# Fitting a minibinder to a DUF192 protein

How do you cover an oily surface without stranding the polar groups scattered through it? Burying leucines and prolines is generally favorable, but an arginine, asparagine or histidine that loses its water needs a new partner. Our site, on a DUF192 domain-containing protein from Synechococcus, presents all of these across its helices and loops.

The target sequence: MAWLLVSLLTPAAALSQATLPTQTLPVVAQVCGPVLEQRQHRYPASTCVALEVPDTPAEYQIGLMGRSHLPPERGMWFRFDRQNASFWMRNTLIPLDLVFLERRDSRMARVVKVAHGVLPCQSLHCPTYEAGQPVDHVVELAAGEARRRGWKEETVLDFRWLEDSGGENDRSQSTRD

The starting binder, a helical miniprotein of 78 residues: MTKREKFMKKIIKAFNPLAKAVESGESNKEVLKQVRKLKKTREKIYDETDDQEHKAWLLNKVTLLDIWIAVLEFEIAQ

Folding the sequences together gives this model.
């Protein structure tokens, strides 16, 4: 907090170009699909996306800002209470697919809408993108990846947390919190 | 007074109450109030300036204020 305040305080820095906030978060989850009833919950690696997962308010706000490249098999998974979520591309550098989902259970979520190939925006006045109904998941992918993977309205996807160090497999039940 | 100097004076005027709130150890709610005021001032200047380097600087600074707002809102909701 103090360093953010100091950065905002310096009048000389007010007129110099600063670098965009950016981050790289650990891959701690994956999403696979489309889910097919005959698969017994086993997925070819090619149908899965490794997920960076924001956990703090600052991480949610930064998202994929300042990222110059996002691999096709990598995404970012935003989780929140079901609501009419609005997403924007402020301070992004690359086009993205925005996949809006409604959670069905502890693993499964249904695609509600995909905003394909949404362009970067370097302005205070950026468009927002919404699903048109309440959602509780958004996945951001490199542009074109949702279409290549067959992720469209009503597609069901299977989310899971990857095993962490220390042997804990369910973050909602951790005794170390 | 140049246009740039006029804008900087407005920014400093909006900044001083925030600095005082932080230095005095005011509540998160009071700090949030001052952060929002500073954000509004910077957004207004963004719309008024035709200097593209100044616009880029303002965009960056508003982004930092939005990050701070998100943190404060979370802490207040605690």
């Amino acid at each position: 907090m103090a360093w953010l305040l100091v950065s905002l305080l310096t009048p000389a820095a007010a007129l110099s170009q600063a670098t965009l906030p950016t981050q790289t978060l650990p891959v701690v989850a994956q999403v696979c699909g489309p889910v097919l009833e005959q698969r017994q919950h086993r997925y070819p690696a090619s149908t899965c996306v490794a997920l960076e997962v924001p956990d703090t308010p600052a991480e949610y706000q930064i998202g994929l800002m300042g990222r110059s490249h996002l691999p096709p098999e990598r995404g970012m998974w935003f989780r929140f209470d079901r609501q009419n979520a609005s997403f924007w591309m402020r301070n992004t550098l690359i086009p993205l697919d925005l996949v809006f989902l409604e959670r069905r259970d502890s693993r499964m979520a249904r695609v509600v809408k995909v905003a394909h190939g949404v362009l970067p925006c370097q302005s205070l006045h950026c468009p927002t993108y919404e699903a048109g109904q309440p959602v509780d998941h958004v996945v951001e992918l490199a542009a074109g990846e949702a279409r290549r993977r067959g992720w469209k309205e009503e597609t069901v996807l299977d989310f899971r947390w990857l095993e962490d160090s220390g042997g804990e497999n369910d973050r909602s039940q951790s005794t170390r919190d | 007074m140049t246009k740039r100097e006029k804008f900087m004076k407005k920014i400093i005027k909006a900044f001083n109450p925030l600095a005082k709130a932080v230095e005095s150890g005011e509540s998160n709610k009071e700090v949030l109030k001052q952060v929002r005021k500073l954000k509004k001032t910077r957004e207004k200047i963004y719309d008024e300036t035709d200097d593209q380097e100044h616009k880029a600087w303002l965009l960056n600074k508003v982004t930092l204020l939005d990050i701070w707002i998100a943190v404060l809102e979370f802490e207040i909701a605690q």

Every structure and outcome here is computed rather than measured, with effects on binding judged from predicted complexes.

At the start, binder helix 1 meets the target's N-terminal stretch, helix 2 meets the loop carrying target L124 and H125, and helix 3 runs across the site. All edits are to the binder, and each variant is built on and compared with the baseline, the best design so far.

## A70->M

Binder A70, in helix 3, rests against target P57. Is it true, as a colleague thinks, that A70->M changes how well the binder holds?

Yes, predicted binding is far poorer. The variant has no reliable placement, so its contacts cannot be read. Plausibly, the space beside P57 accepts a methyl group but cannot house methionine.

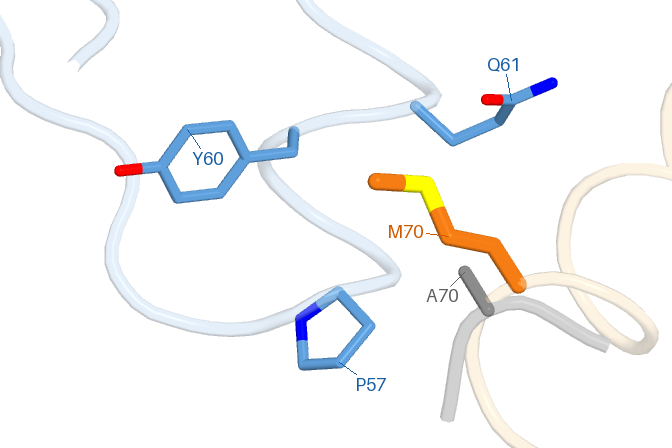
A70->M near target P57, Y60 and Q61, with the old side chain gray, the new one orange and target residues blue. These views use one predicted model apiece and draw its polar contacts as dashes; the text follows the consensus of the predictions, so the two can differ.

## E43->V + L65->W

Binder E43, in helix 2, touches target L124, while binder L65, in helix 3, touches target L8. How, does E43->V + L65->W fare against the baseline?

It fares far worse in the prediction, which settles on no trustworthy arrangement. Tryptophan may crowd L8, but we cannot separate the two edits.

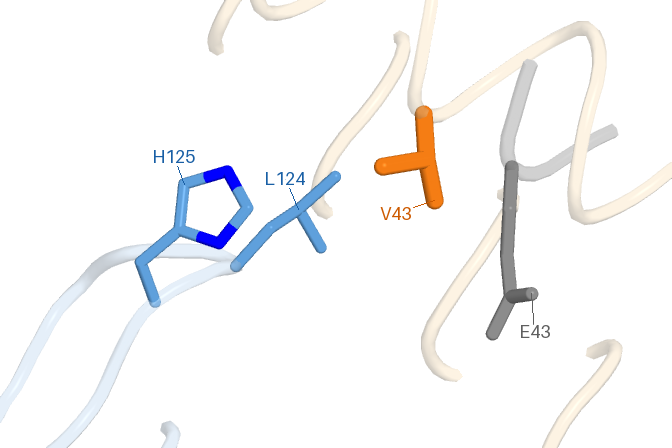
E43->V beside target L124 and H125.

## L59->R

Binder L59, in helix 3, nestles among target R90, Q122, S123 and L124. Would L59->R strengthen the grip?

No, the modelled grip is much weaker, and the binding geometry becomes uncertain. Arginine probably spoils a close nonpolar fit while bringing positive charge next to R90.

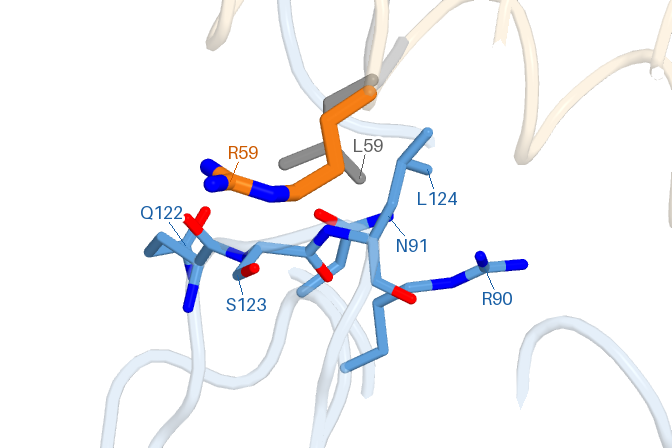
L59->R laid onto the earlier design's pose, with target R90, N91 and Q122 to L124.

## E43->I

Return to binder E43, a charged side chain lying against target L124. What does E43->I do to the strength of the complex?

It is predicted to strengthen it. I43 still meets L124, and hydrocarbon likely suits that leucine better than a carboxylate does. Elsewhere, binder R4 gains a hydrogen bond to the backbone of target A12, and binder F7 and M8 reach target L15 and A12 respectively, while binder L64 eases off target L8. This variant becomes the baseline.

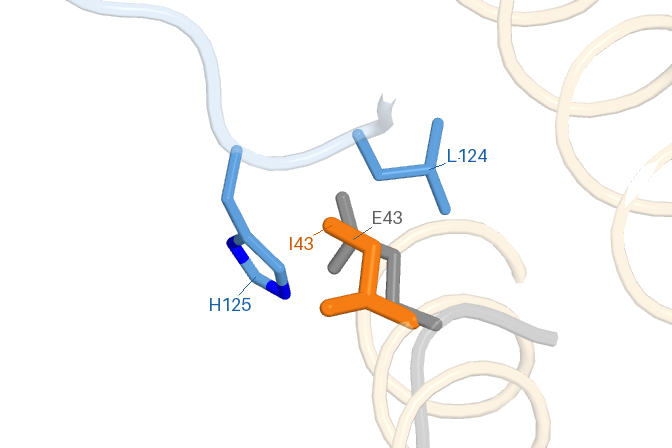
E43->I beside target L124 and H125.

## E53->R

In this baseline, binder E53 of helix 3 touches target S16. Does E53->R give better affinity?

No, predicted affinity is about equal, so E53 stays. The arginine finds no lasting partner, binder R4 and M8 lose their contacts with target A12, and binder Y46 leaves target H125. Tolerance of a charge reversal suggests that this position contributes little.

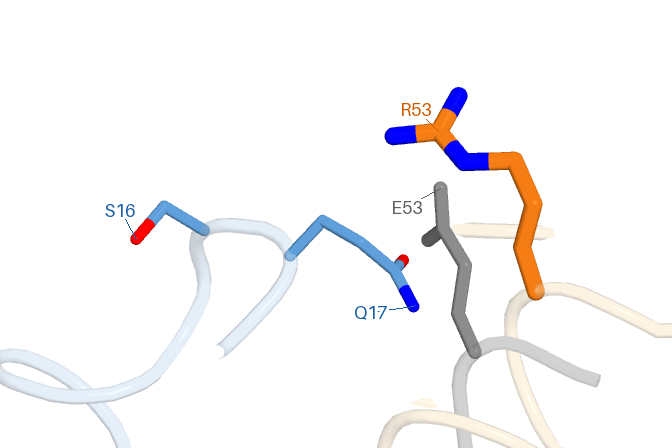
E53->R near target S16 and Q17.

## F15->Y

Binder F15, in helix 1, lies against target L5, L8 and L9. One colleague expects F15->Y to bind more poorly, another more strongly. What is your opinion?

The prediction is poorer binding. Tyrosine keeps those leucine contacts, but binder R4 loses its hydrogen bond to target A12, and binder R4 and F7 both part from target L15. A hydroxyl may sit awkwardly among leucines and nudge the helix.

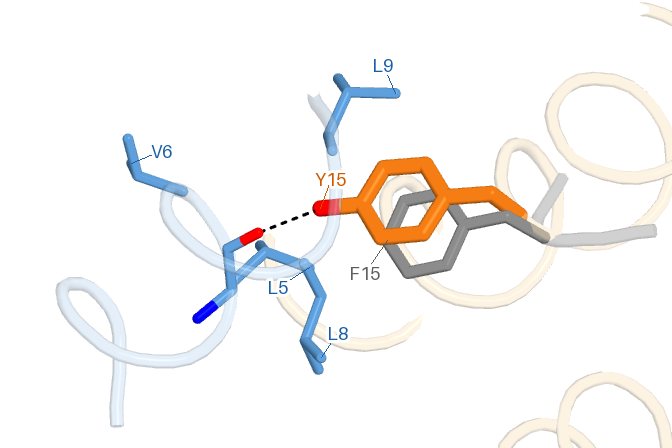
F15->Y among target L5, V6, L8 and L9.

## Y46->V

Binder Y46, in helix 2, leans on target L124 and H125. How does Y46->V compare with the baseline?

Its computed binding is far worse, with no dependable docking. A short, branched valine probably cannot cover the loop as an aromatic ring does.

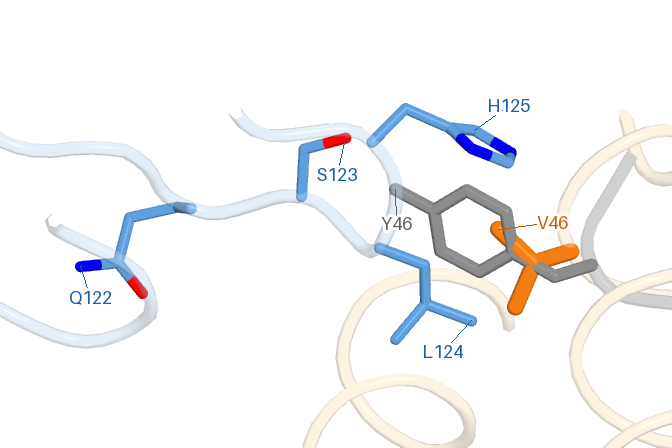
Y46->V laid onto the earlier design's pose, with target Q122 to H125.

## L59->E

Binder L59 now contacts target N91 as well as R90, Q122, S123 and L124. Would L59->E tighten the binder's hold?

No, the predicted hold is far weaker, and no convincing complex emerges. You might expect glutamate to pair with R90, but both charges have now fared badly here. That suggests a cost for burying any charge where leucine fits.

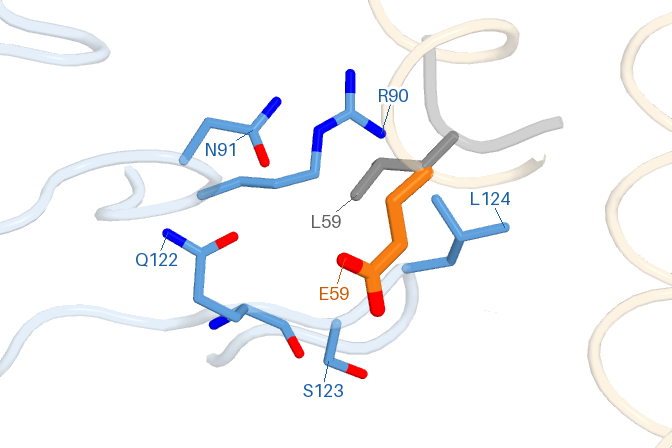
L59->E among target R90, N91 and Q122 to L124.

## F15->I + D47->E

Binder F15 covers target L5, L8 and L9, while binder D47, in helix 2, touches and hydrogen bonds to target H125. What does F15->I + D47->E do to the complex?

It greatly weakens the modelled complex, leaving the binder's position unresolved. Both edits look conservative, yet isoleucine lacks a flat ring and glutamate carries its charge one carbon farther out. Either or both could be responsible.

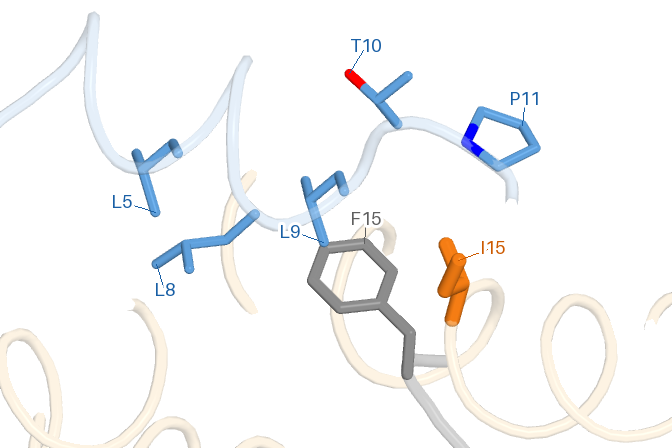
F15->I near target L5 and L8 to P11.

## Y46->W + N60->Q

Binder Y46 meets target L124 and H125. Binder N60, in helix 3, touches target A18 and hydrogen bonds to the backbone of target T19. Does Y46->W + N60->Q give better affinity than the baseline has?

Yes, predicted affinity is better, and both edits are carried forward. W46 extends the loop contact to target S123. Q60 keeps the asparagine's contacts and adds packing and a further hydrogen bond with T19. Binder M8 trades target A12 for P11. The broader ring and longer amide may each help, but neither is tested alone.

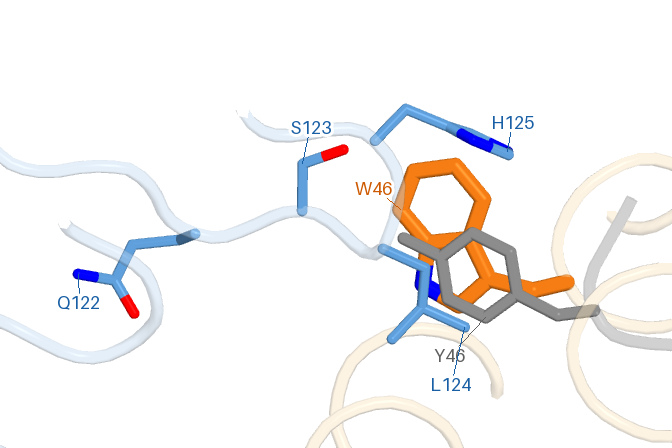
Y46->W beside target Q122 to H125.

## L64->Y

Binder L64, in helix 3, only grazes target L8. Is a colleague justified in thinking that L64->Y binds more strongly?

No, it is predicted to bind more poorly. Tyrosine does reach target P21, so the contacts do not explain the decline. An added contact need not be a net gain.

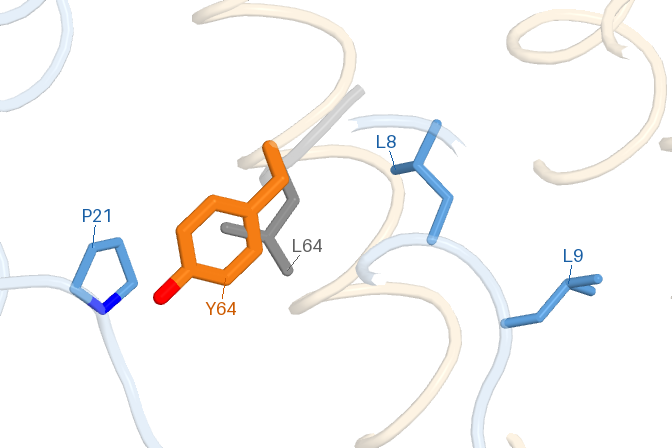
L64->Y near target L8, L9 and P21.

## D47->K

Binder D47 still hydrogen bonds to target H125. How would you say D47->K fares?

Far worse, by the computation, which cannot place the binder securely. Aspartate can accept a hydrogen bond from histidine, whereas the longer, positively charged lysine cannot, so the edit likely breaks that pairing.

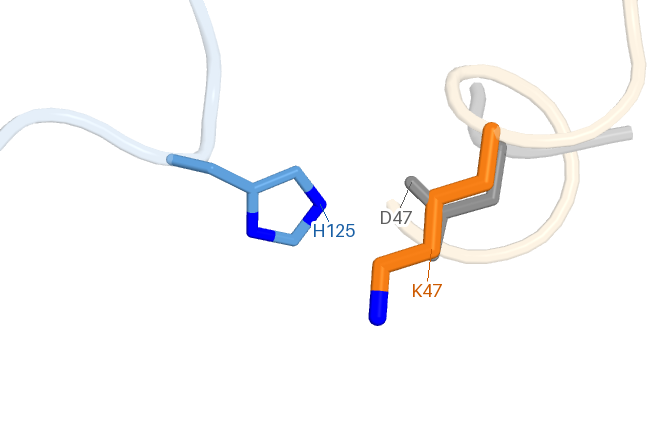
D47->K laid onto the earlier design's pose, with target H125.

## V22->F

Binder V22, in helix 1, has no consistent contact with the target. Would V22->F strengthen the grip?

No, it weakens the predicted grip. F22 finds no regular partner either, but the binder shifts: its R4 and F7 leave target L15, and its M8 leaves target P11. The larger ring may act indirectly, by disturbing how the binder's own helices pack.

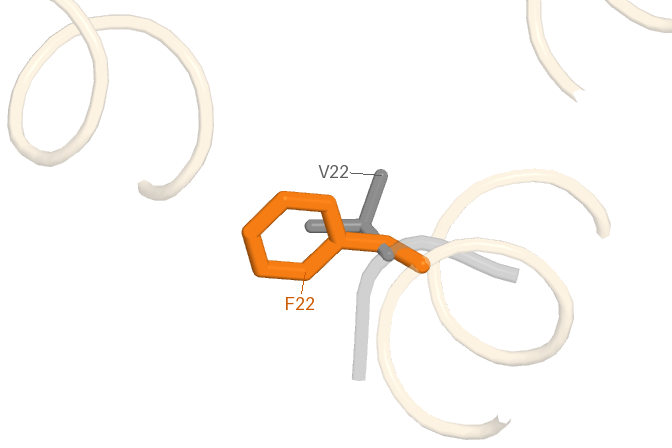
V22->F with the old binder laid onto the new pose and no target residue near enough to draw.

## F74->I

Binder F74, late in helix 3, sits against target P57. What does F74->I do to binding strength?

It sharply lowers the predicted strength. I74 still touches P57, and binder M8 loses target P11, which hardly accounts for so large a drop. Aromatic faces stack favorably on proline rings, and isoleucine may be a poor substitute.

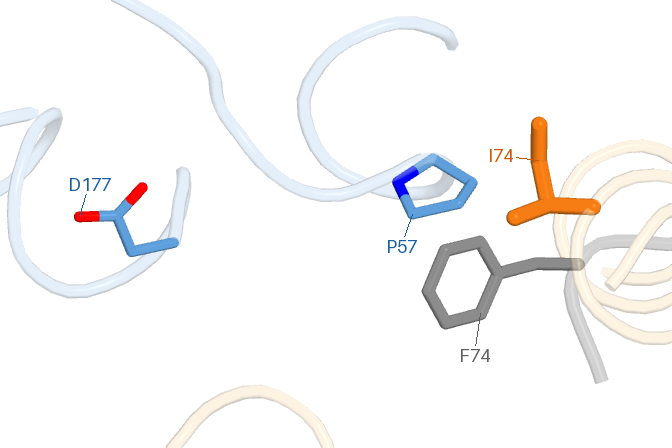
F74->I near target P57 and D177.

## D47->K + L59->Y

Binder D47 pairs with target H125, and binder L59 sits between the target loops bearing R90 and L124. Does D47->K + L59->Y improve affinity?

No, expected affinity is far poorer, with no credible binding arrangement. Since D47->K alone causes a large predicted loss, we learn only that tyrosine does not rescue it.

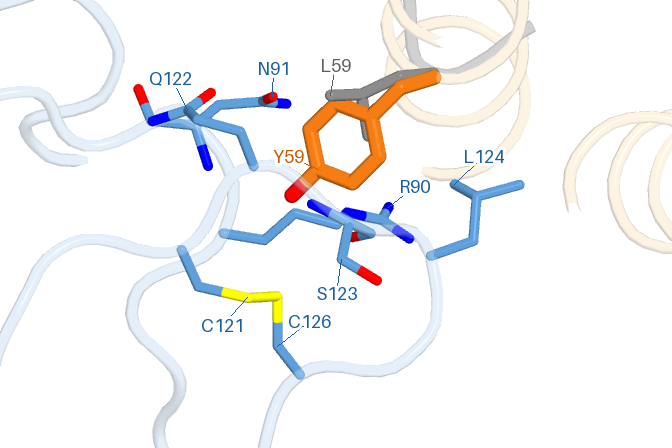
L59->Y laid onto the earlier design's pose, with target residues including R90, N91 and Q122 to L124.

## I67->W

Binder I67, in helix 3, is surrounded by target P21, A58, Q61 and I62. Colleagues disagree over whether I67->W binds better or worse. Which side would you take?

Predicted binding is far worse, and the model offers no firm geometry. Isoleucine appears to fill a hollow too small for tryptophan.

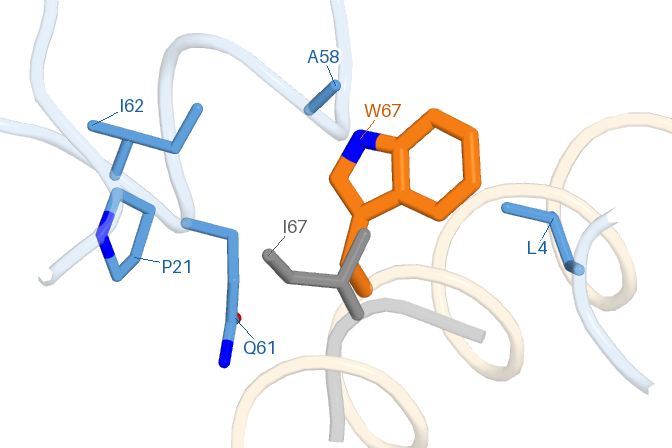
I67->W among target L4, P21, A58, Q61 and I62.

## R42->M

Binder R42, in helix 2, just brushes target L124. How, briefly, does R42->M fare against the baseline?

It fares better in the prediction and becomes the baseline. M42 also only skims L124, while binder D47 gains packing against target H125. Removing a charge may help this helix settle against the loop, though the contacts offer little explanation.

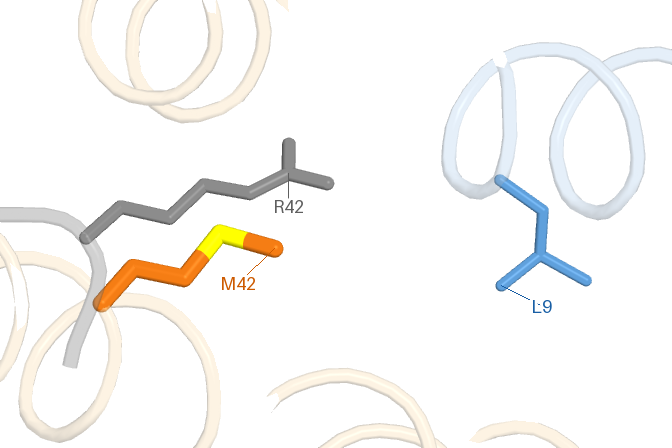
R42->M with target L9.

## A70->G + F74->S

Binder A70 and F74 both rest on target P57. Would A70->G + F74->S strengthen the hold?

No, the computed hold is far weaker. G70 scarcely reaches P57, although S74 still contacts it. Lost nonpolar surface and glycine's tendency to loosen helices are plausible causes, but we cannot divide the effect between the edits.

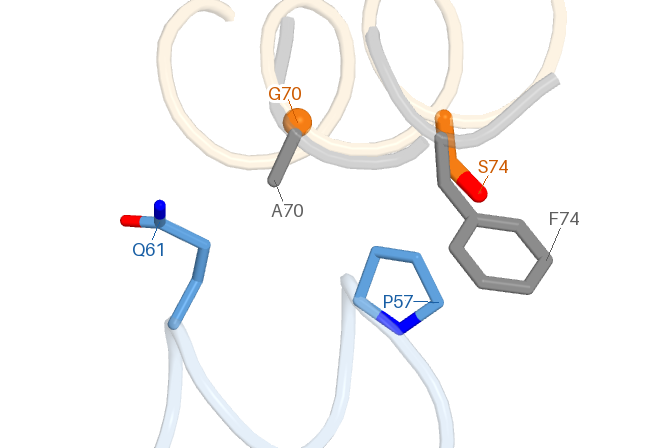
A70->G + F74->S near target P57 and Q61.

## R42->M + E43->I + Y46->W + N60->Q

The best design overall carries these four edits. Its interface is modelled with confidence, and it is predicted to bind far better than the starting design.

Its sequence: MTKREKFMKKIIKAFNPLAKAVESGESNKEVLKQVRKLKKTMIKIWDETDDQEHKAWLLQKVTLLDIWIAVLEFEIAQ

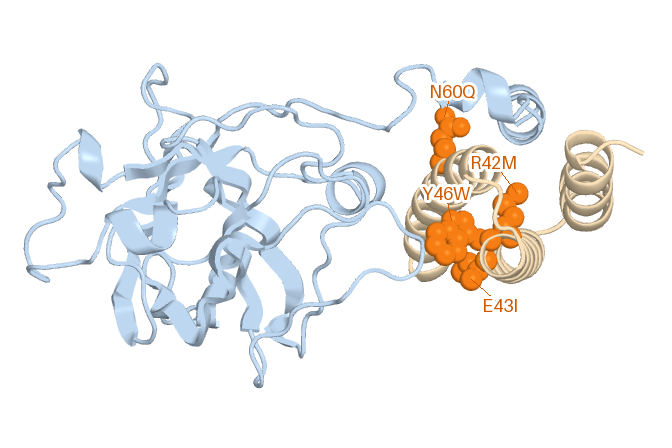
The whole final complex, with the target pale blue, the binder pale orange and side chains that differ from the start as orange spheres.

So what does this target want? Around target L124 and H125, the predictions favor nonpolar cover beside a short hydrogen bond acceptor: binder I43, a large aromatic at 46, L59 and D47, with methionine preferred to arginine at 42. Binder Q60 offers an amide to target T19, though its benefit is seen only together with W46.

Farther along helix 3, they favor matched shapes: binder I67 in its hollow, and a small A70 and aromatic F74 against target P57. Binder T63 hydrogen bonds to target N91 and binder D66 forms a salt bridge with target R90, although no variant tests either. Nonpolar binder F15, L65 and W68 cover the target's N-terminal stretch.

On the binder, the predictions argue against either charge at 59, lysine at 47, extra bulk at 22, 67 or 70, tyrosine at 15 or 64, and giving up the aromatic ring at 46 or 74.